The binder covers a surface of maltose O-acetyltransferase where a helix lies beside strands bearing aromatic side chains, bordered by largely polar loops.

Target sequence: MTTAILKQALAGETLQFTDPRFAEITKISQQNSRIRFDLNGHDHTPTEVIQLITQMTKQPVSATNSINPPFYSDFGRHIFMGENIFINQQCFFVDLGGIYIADHVLIGPRVTILTVNHQEQPALRRNVVCKAVHIQQGAWLGANVTILPGVTVGANAIVGAGALVTKDVPANTIVGGVPAKPIRQIKTS

Starting minibinder, 64 residues: SFTYERYLREYGALSREEFEAKLRQWEKMAERMREGLRARGFSEEDVEELVERERRRYFRPARR

This is the structural model for those sequences.
């Protein structure tokens, strides 16, 4: 089974570009590209969209979820979804490091979620460093938000449109801006 | 299991009530993670290692 390099990616270990097991990541990405072309190249019913996302992620995806194409994932297999999720058009997920989306999350259009960096030193630049992203229950990401590797967006948090999120967002907090900063707490009652 | 006493030794920032609320949210997240990782064919050993790594990140104080 080829899970060893994938486990390393999810664990945030540095992946050496010269590791021959890197070919497995490339193969999965190529398979995902074919699925992505179908998903984004034809008009699909909501049921057909869910079936294609299920193929992309290699897990059953709840029919309570709504994803509006075009939808882009670089890897596909490391997107982990709960239930009652809405993802609007033109989102871009770089998911090798793991993107975990809990229940009732709302994701606006043109949201980018990143889980991959390259090493800073030029001699090592081809190597890959991953950090997972978690979007917790009930969070709402506004349009054109970017989430950097390793961020957790806390439960019921709101990320204002256009924000660049470089650090964790506490639960029940509204953040905005570049870089995103706390604006205020959300009243829960 | 991850108890408040272990939390205090490792991180030490929350009251018991705040910890218990955060733990409940973590437990939901962790179970979803286990389910997803198992569906992708990871061994139980790798599943628990990955979940434990994410737990440490989840409970780490905001400053590094």
């Amino acid at each position: 089974m080829t899970t060893a390099i994938l486990k390393q990616a999810l664990a945030g270990e540095t992946l050496q570009f010269t590791d021959p097991r890197f070919a497995e990541i490339t193969k999965i990405s190529q398979q995902n590209s074919r699925i992505r072309f179908d998903l984004n190249g034809h008009d699909h019913t909501p049921t057909e969209v869910i079936q294609l996302i299920t193929q992309m992620t290699k897990q059953p995806v709840s029919a309570t979820n709504s994803i509006n194409p075009p939808f882009y994932s670089d890897f596909g297999r490391h997107i982990f979804m709960g239930e009652n999720i809405f993802i609007n058009q033109q989102c871009f997920f770089v998911d090798l490091g793991g993107i975990y989306i809990a229940d009732h999350v709302l994701i606006g259009p043109r949201v980018t979620i990143l889980t991959v960096n390259h090493q800073e030193q030029p001699a090592l630049r081809r190597n890959v460093v991953c950090k997972a992203v978690h979007i917790q229950q009930g969070a709402w990401l506004g349009a054109n938000v970017t989430i950097l590797p390793g961020v957790t967006v806390g439960a019921n948090a709101i990320v204002g449109a256009g924000a660049l999120v470089t650090k964790d967002v506490p639960a029940n907090t509204i953040v905005g801006g570049v870089p995103a900063k706390p604006i205020r707490q959300i009243k829960t009652s | 299991s991850f108890t408040y006493e272990r939390y205090l030794r490792e991180y030490g920032a929350l009251s018991r009530e705040e910890f218990e609320a955060k733990l409940r949210q973590w437990e939901k997240m962790a179970e979803r993670m286990r389910e997803g990782l198992r569906a992708r064919g990871f061994s139980e050993e790798d599943v628990e290692e990955l979940v434990e790594r994410e737990r440490r990140r989840y409970f780490r104080p905001a400053r590094r």

The binder's second helix lies across target F80, Y100 and H134, while the following loop and third helix meet the target helix around K7. Every structure and effect on binding here comes from computation, not experiment. Each trial alters the reference, the best design so far.

The first trial combines G to H at position 36, in the second helix, with E to H at position 54, in the third. What the pair does is sharply reduce predicted binding. In the reference, G36 grazes target Q59 and F80, and E54 hydrogen-bonds to target H134. The variant cannot be placed reliably, and neither swap can be blamed alone.

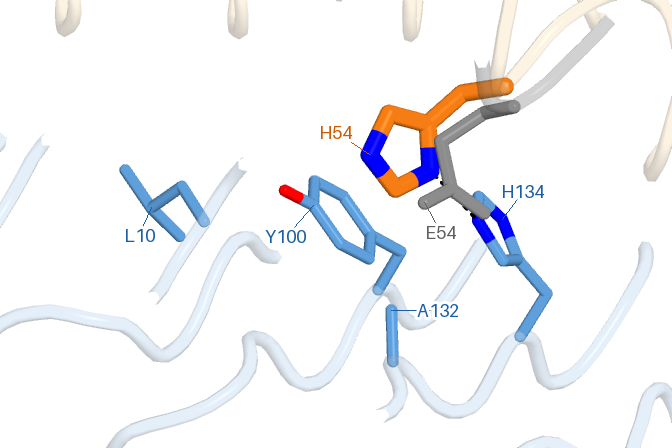
E to H at position 54 near target Y100 and H134, with the old side chain gray, the new one orange and target residues blue. Throughout, dashed lines are the polar contacts of just the one model drawn; a bond that most other predictions lack is treated as absent in the text.

Swap R to Q at position 40, in the second helix, and the design ends up a stronger binder in the model. Arginine hydrogen-bonds to target Q59 and the backbone of T57, R77 and I79; glutamine keeps only the T57 and R77 bonds. A shorter, neutral donor may sit more comfortably near the positive target K58 and R77. Binder M29 also gains packing against target Y100 and I101. This variant becomes the reference.

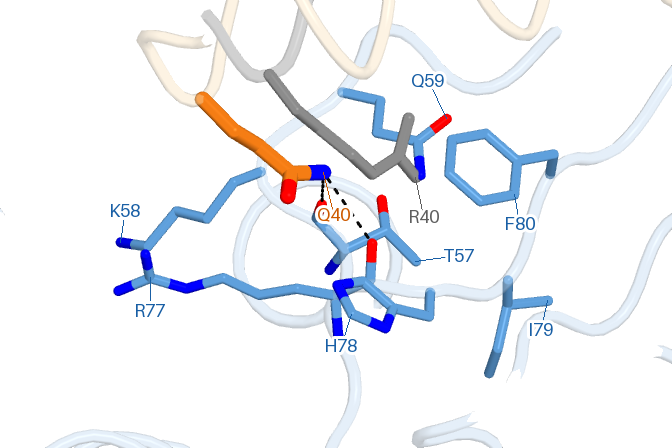
R to Q at position 40, with target T57, Q59, R77 and F80.

With R to L at position 32, one would expect binding about as tight as the reference's. On the second helix, a salt bridge to target E83 gives way to glancing contact with F80, M81 and G82. The bridge seems dispensable, but the reference keeps R32.

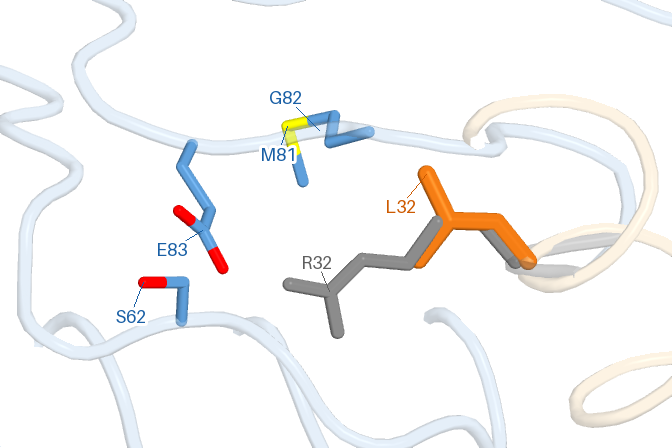
R to L at position 32, with target M81, G82 and E83.

What K to S at position 22 does, basically, is leave predicted binding as it was. This second-helix lysine only brushes target Q136 and serine finds no lasting partner, so there is apparently little to lose. K22 stays.

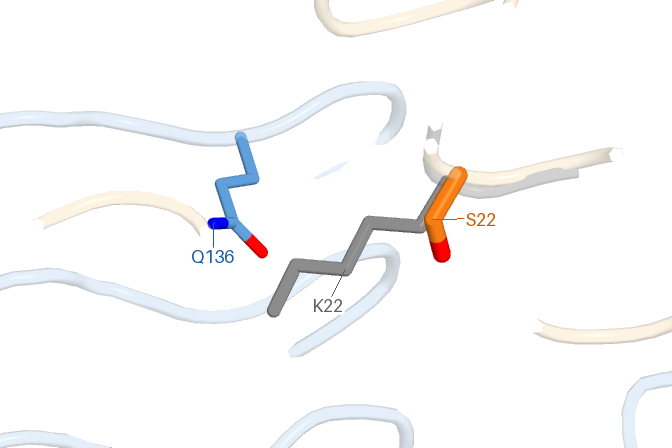
K to S at position 22, with target Q136.

Swap R to K at position 53, in the third helix, and modelled binding ends up much like the reference's. Both side chains rest against target A11, but only arginine hydrogen-bonds to its backbone, suggesting that this bond adds little. R53 is retained.

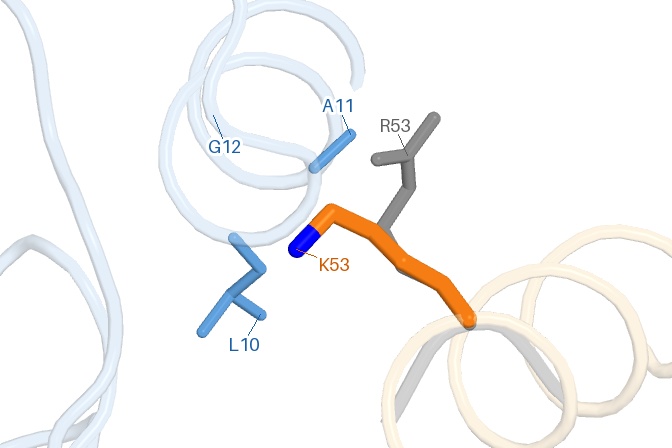
R to K at position 53, with target L10, A11 and G12.

One would expect the variant with G to Q at position 36 to bind more weakly than the reference. Glutamine packs against target Q59 and F80, which glycine merely skims, and bonds to the backbone of T57 and R77. However, binder Q40 loses its own bond to T57, and binder L37 its packing on F80. The added side chain seems to displace its neighbours, and it is dropped.

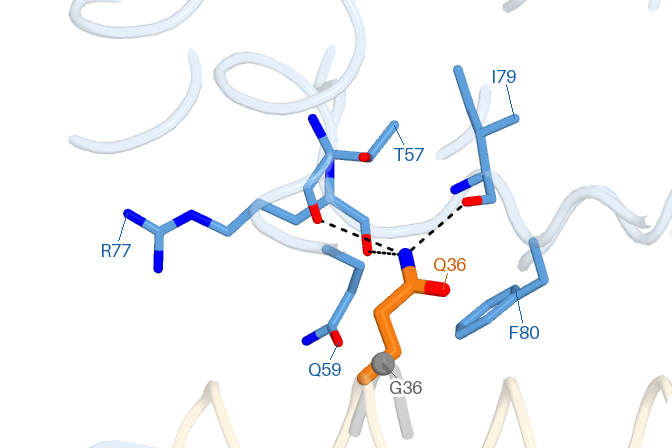
G to Q at position 36, with target T57, Q59, R77 and F80.

The effect of G to K at position 36 is a large fall in predicted binding. Glycine's close approach gives way to a complex with no dependable arrangement. Together with the histidine and glutamine variants, this suggests too little room for a large side chain. G36 stays.

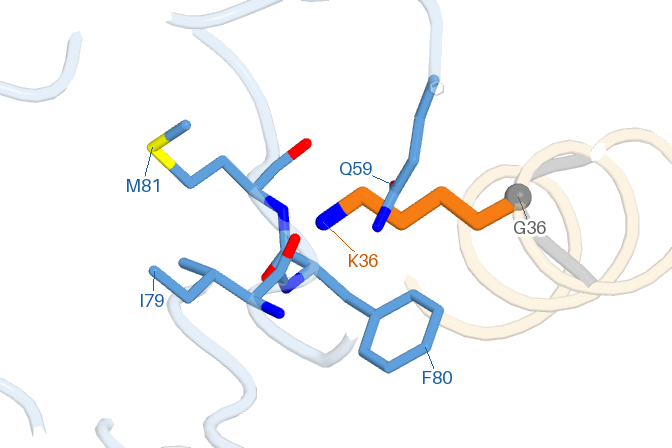
G to K at position 36, laid onto the earlier design's pose, with target Q59, I79, F80 and M81.

Swap L to V at position 37, in the second helix, and the result is a weaker predicted binder. Leucine lies against target F80, whereas valine only grazes target L10, and binder Q40 again loses its bond to target T57. Valine is probably too short to reach the ring, and L37 remains.

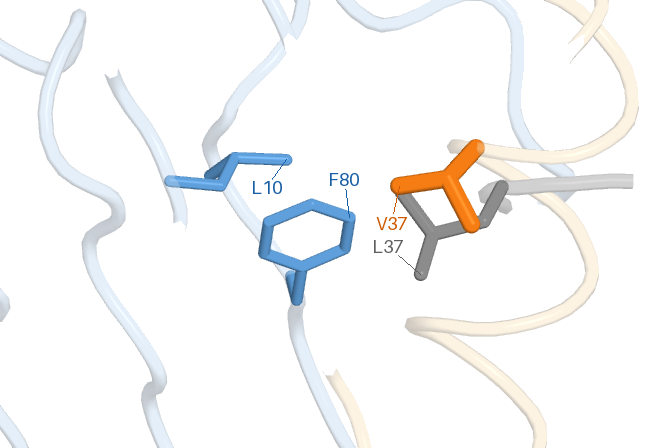
L to V at position 37, with target L10 and F80.

The variant with E to L at position 49, in the third helix, is expected to bind about as tightly as the reference. Leucine gives up a salt bridge to target K7 and scarcely meets that lysine. Binder D46 also pairs with K7, which may cushion the loss. E49 is kept.

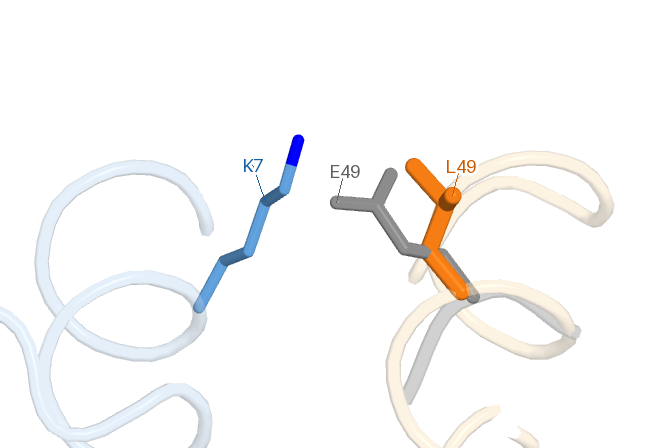
E to L at position 49, with target K7.

What M to K at position 33 does is reduce computed binding. Either side chain reaches from the second helix to target F80 and Y100, but lysine brings a charge that is probably costly to bury there. Binder M29 also loses its packing against target Y100 and I101. M33 stays.

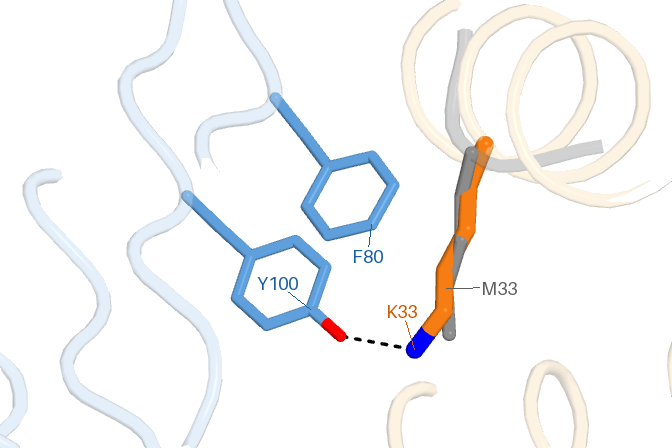
M to K at position 33, with target F80 and Y100.

Swap Q to H at position 25 and M to L at position 29, both in the second helix, and predicted binding ends up stronger. H25 keeps the contact with target Q137 and adds packing and a hydrogen bond to D103. L29 retains methionine's partners, target Y100, I101 and A102, and adds F80 and M81. Elsewhere, binder K22 bonds to target Q136 and binder K28 pairs with target E83, although the binder's L37 and Q40 lose contacts. Branched leucine may fill the nonpolar patch better, but the swaps' contributions cannot be separated. Both enter the reference.

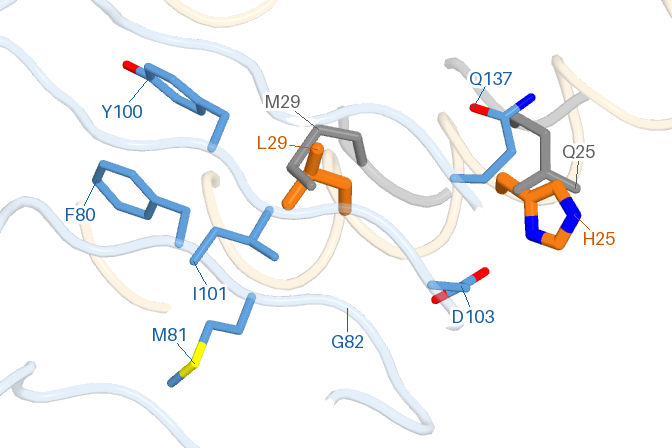
Q to H at position 25 and M to L at position 29, with target F80, Y100, D103 and Q137.

With R to F at position 53, one would expect weaker binding than the reference's. Phenylalanine still touches target A11 but cannot bond to its backbone. Lysine lacks that bond too without evident cost, so the likelier cause is a rigid, uncharged ring replacing a flexible, positive chain. R53 remains.

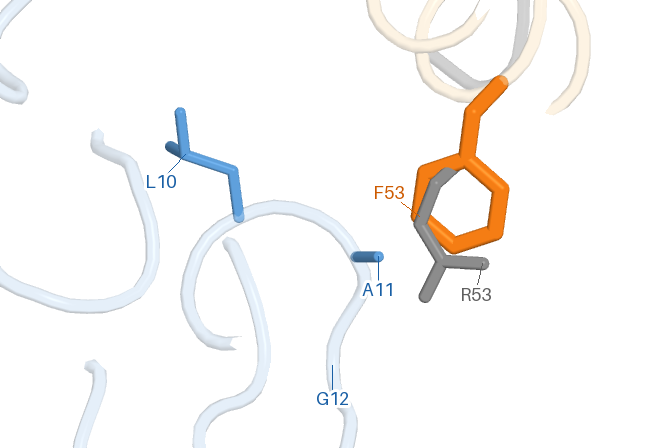
R to F at position 53, with target L10, A11 and G12.

What E to Q at position 54 does, in essence, is boost predicted binding. Like glutamate, glutamine lies against target Y100 and hydrogen-bonds to H134, so its contacts do not explain the gain. A neutral amide may be cheaper to bury, and binder Q40 also gains contact with target K58. The swap is carried forward.

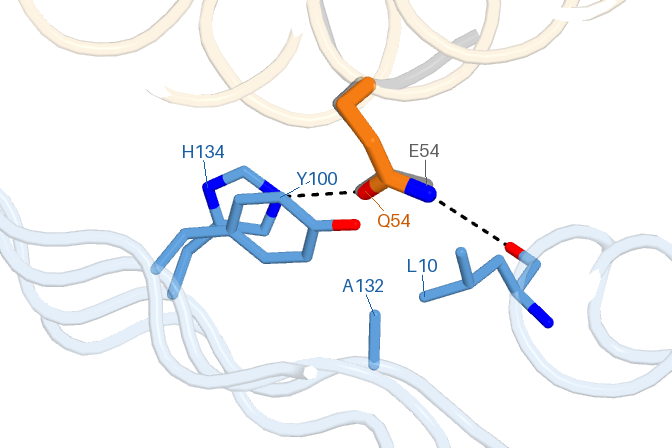
E to Q at position 54, with target Y100 and H134.

Swap R to Y at position 57, in the third helix, and the model gives a weaker binder. Arginine hydrogen-bonds to target T152 and the backbone of A132 and G150 while leaning on H134. Tyrosine keeps only the H134 contact, presumably because it cannot match arginine's spread of donors. R57 is retained.

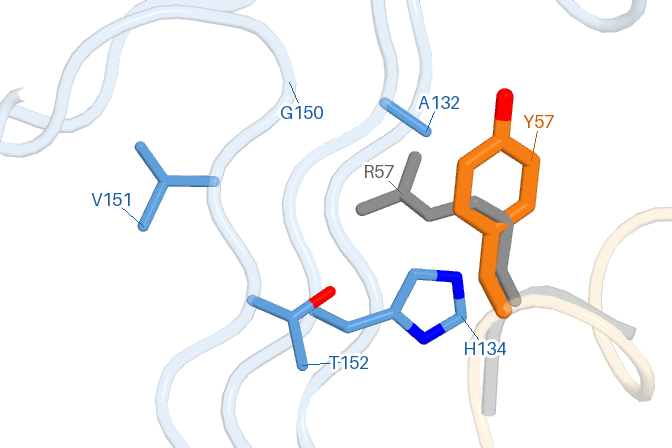
R to Y at position 57, with target A132, H134, G150 and T152.

One would expect the variant with F to L at position 42 to bind far more weakly than the reference. From its loop, phenylalanine nestles against target T3, L6 and K7. Leucine instead makes faint contact with target I158 and G160, outside the original site, suggesting that the ring helps hold the binder in place. F42 stays.

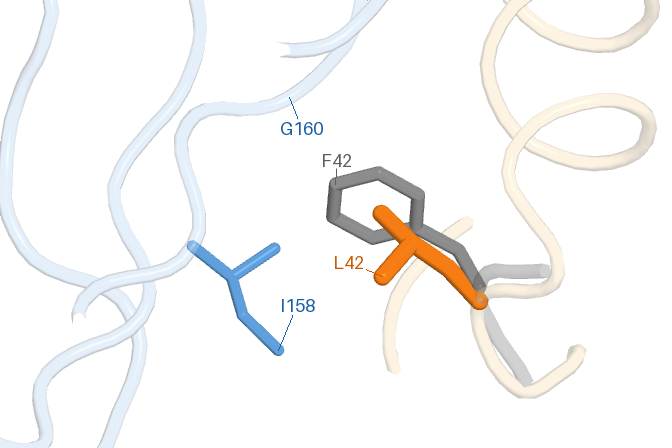
F to L at position 42, with the old binder laid onto the new pose near target I158 and G160.

The best design carries H25, L29, Q40 and Q54, and is predicted to bind far better than the start.

Final sequence: SFTYERYLREYGALSREEFEAKLRHWEKLAERMREGLRAQGFSEEDVEELVERQRRRYFRPARR

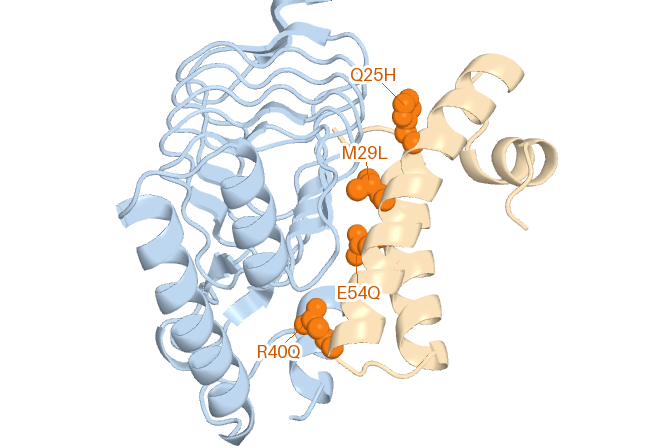
The whole final complex, with the target pale blue, the binder pale orange and side chains that differ from the start as orange spheres.

The predictions favor a binder with an aromatic F42 against the target helix and nonpolar side chains at positions 29 and 33 over target F80 and Y100, with L29 supported only in combination with H25. They prefer glycine at 36, leucine at 37 and neutral glutamines at 40 and 54, along with a flexible, positive residue at 53 and arginine at 57 to reach the target backbone. Binder positions 22, 32 and 49 tolerate the swaps tried. The changes to avoid are bulk at 36, a positive charge at 33, smaller side chains at 37 or 42, and aromatic rings at 53 or 57.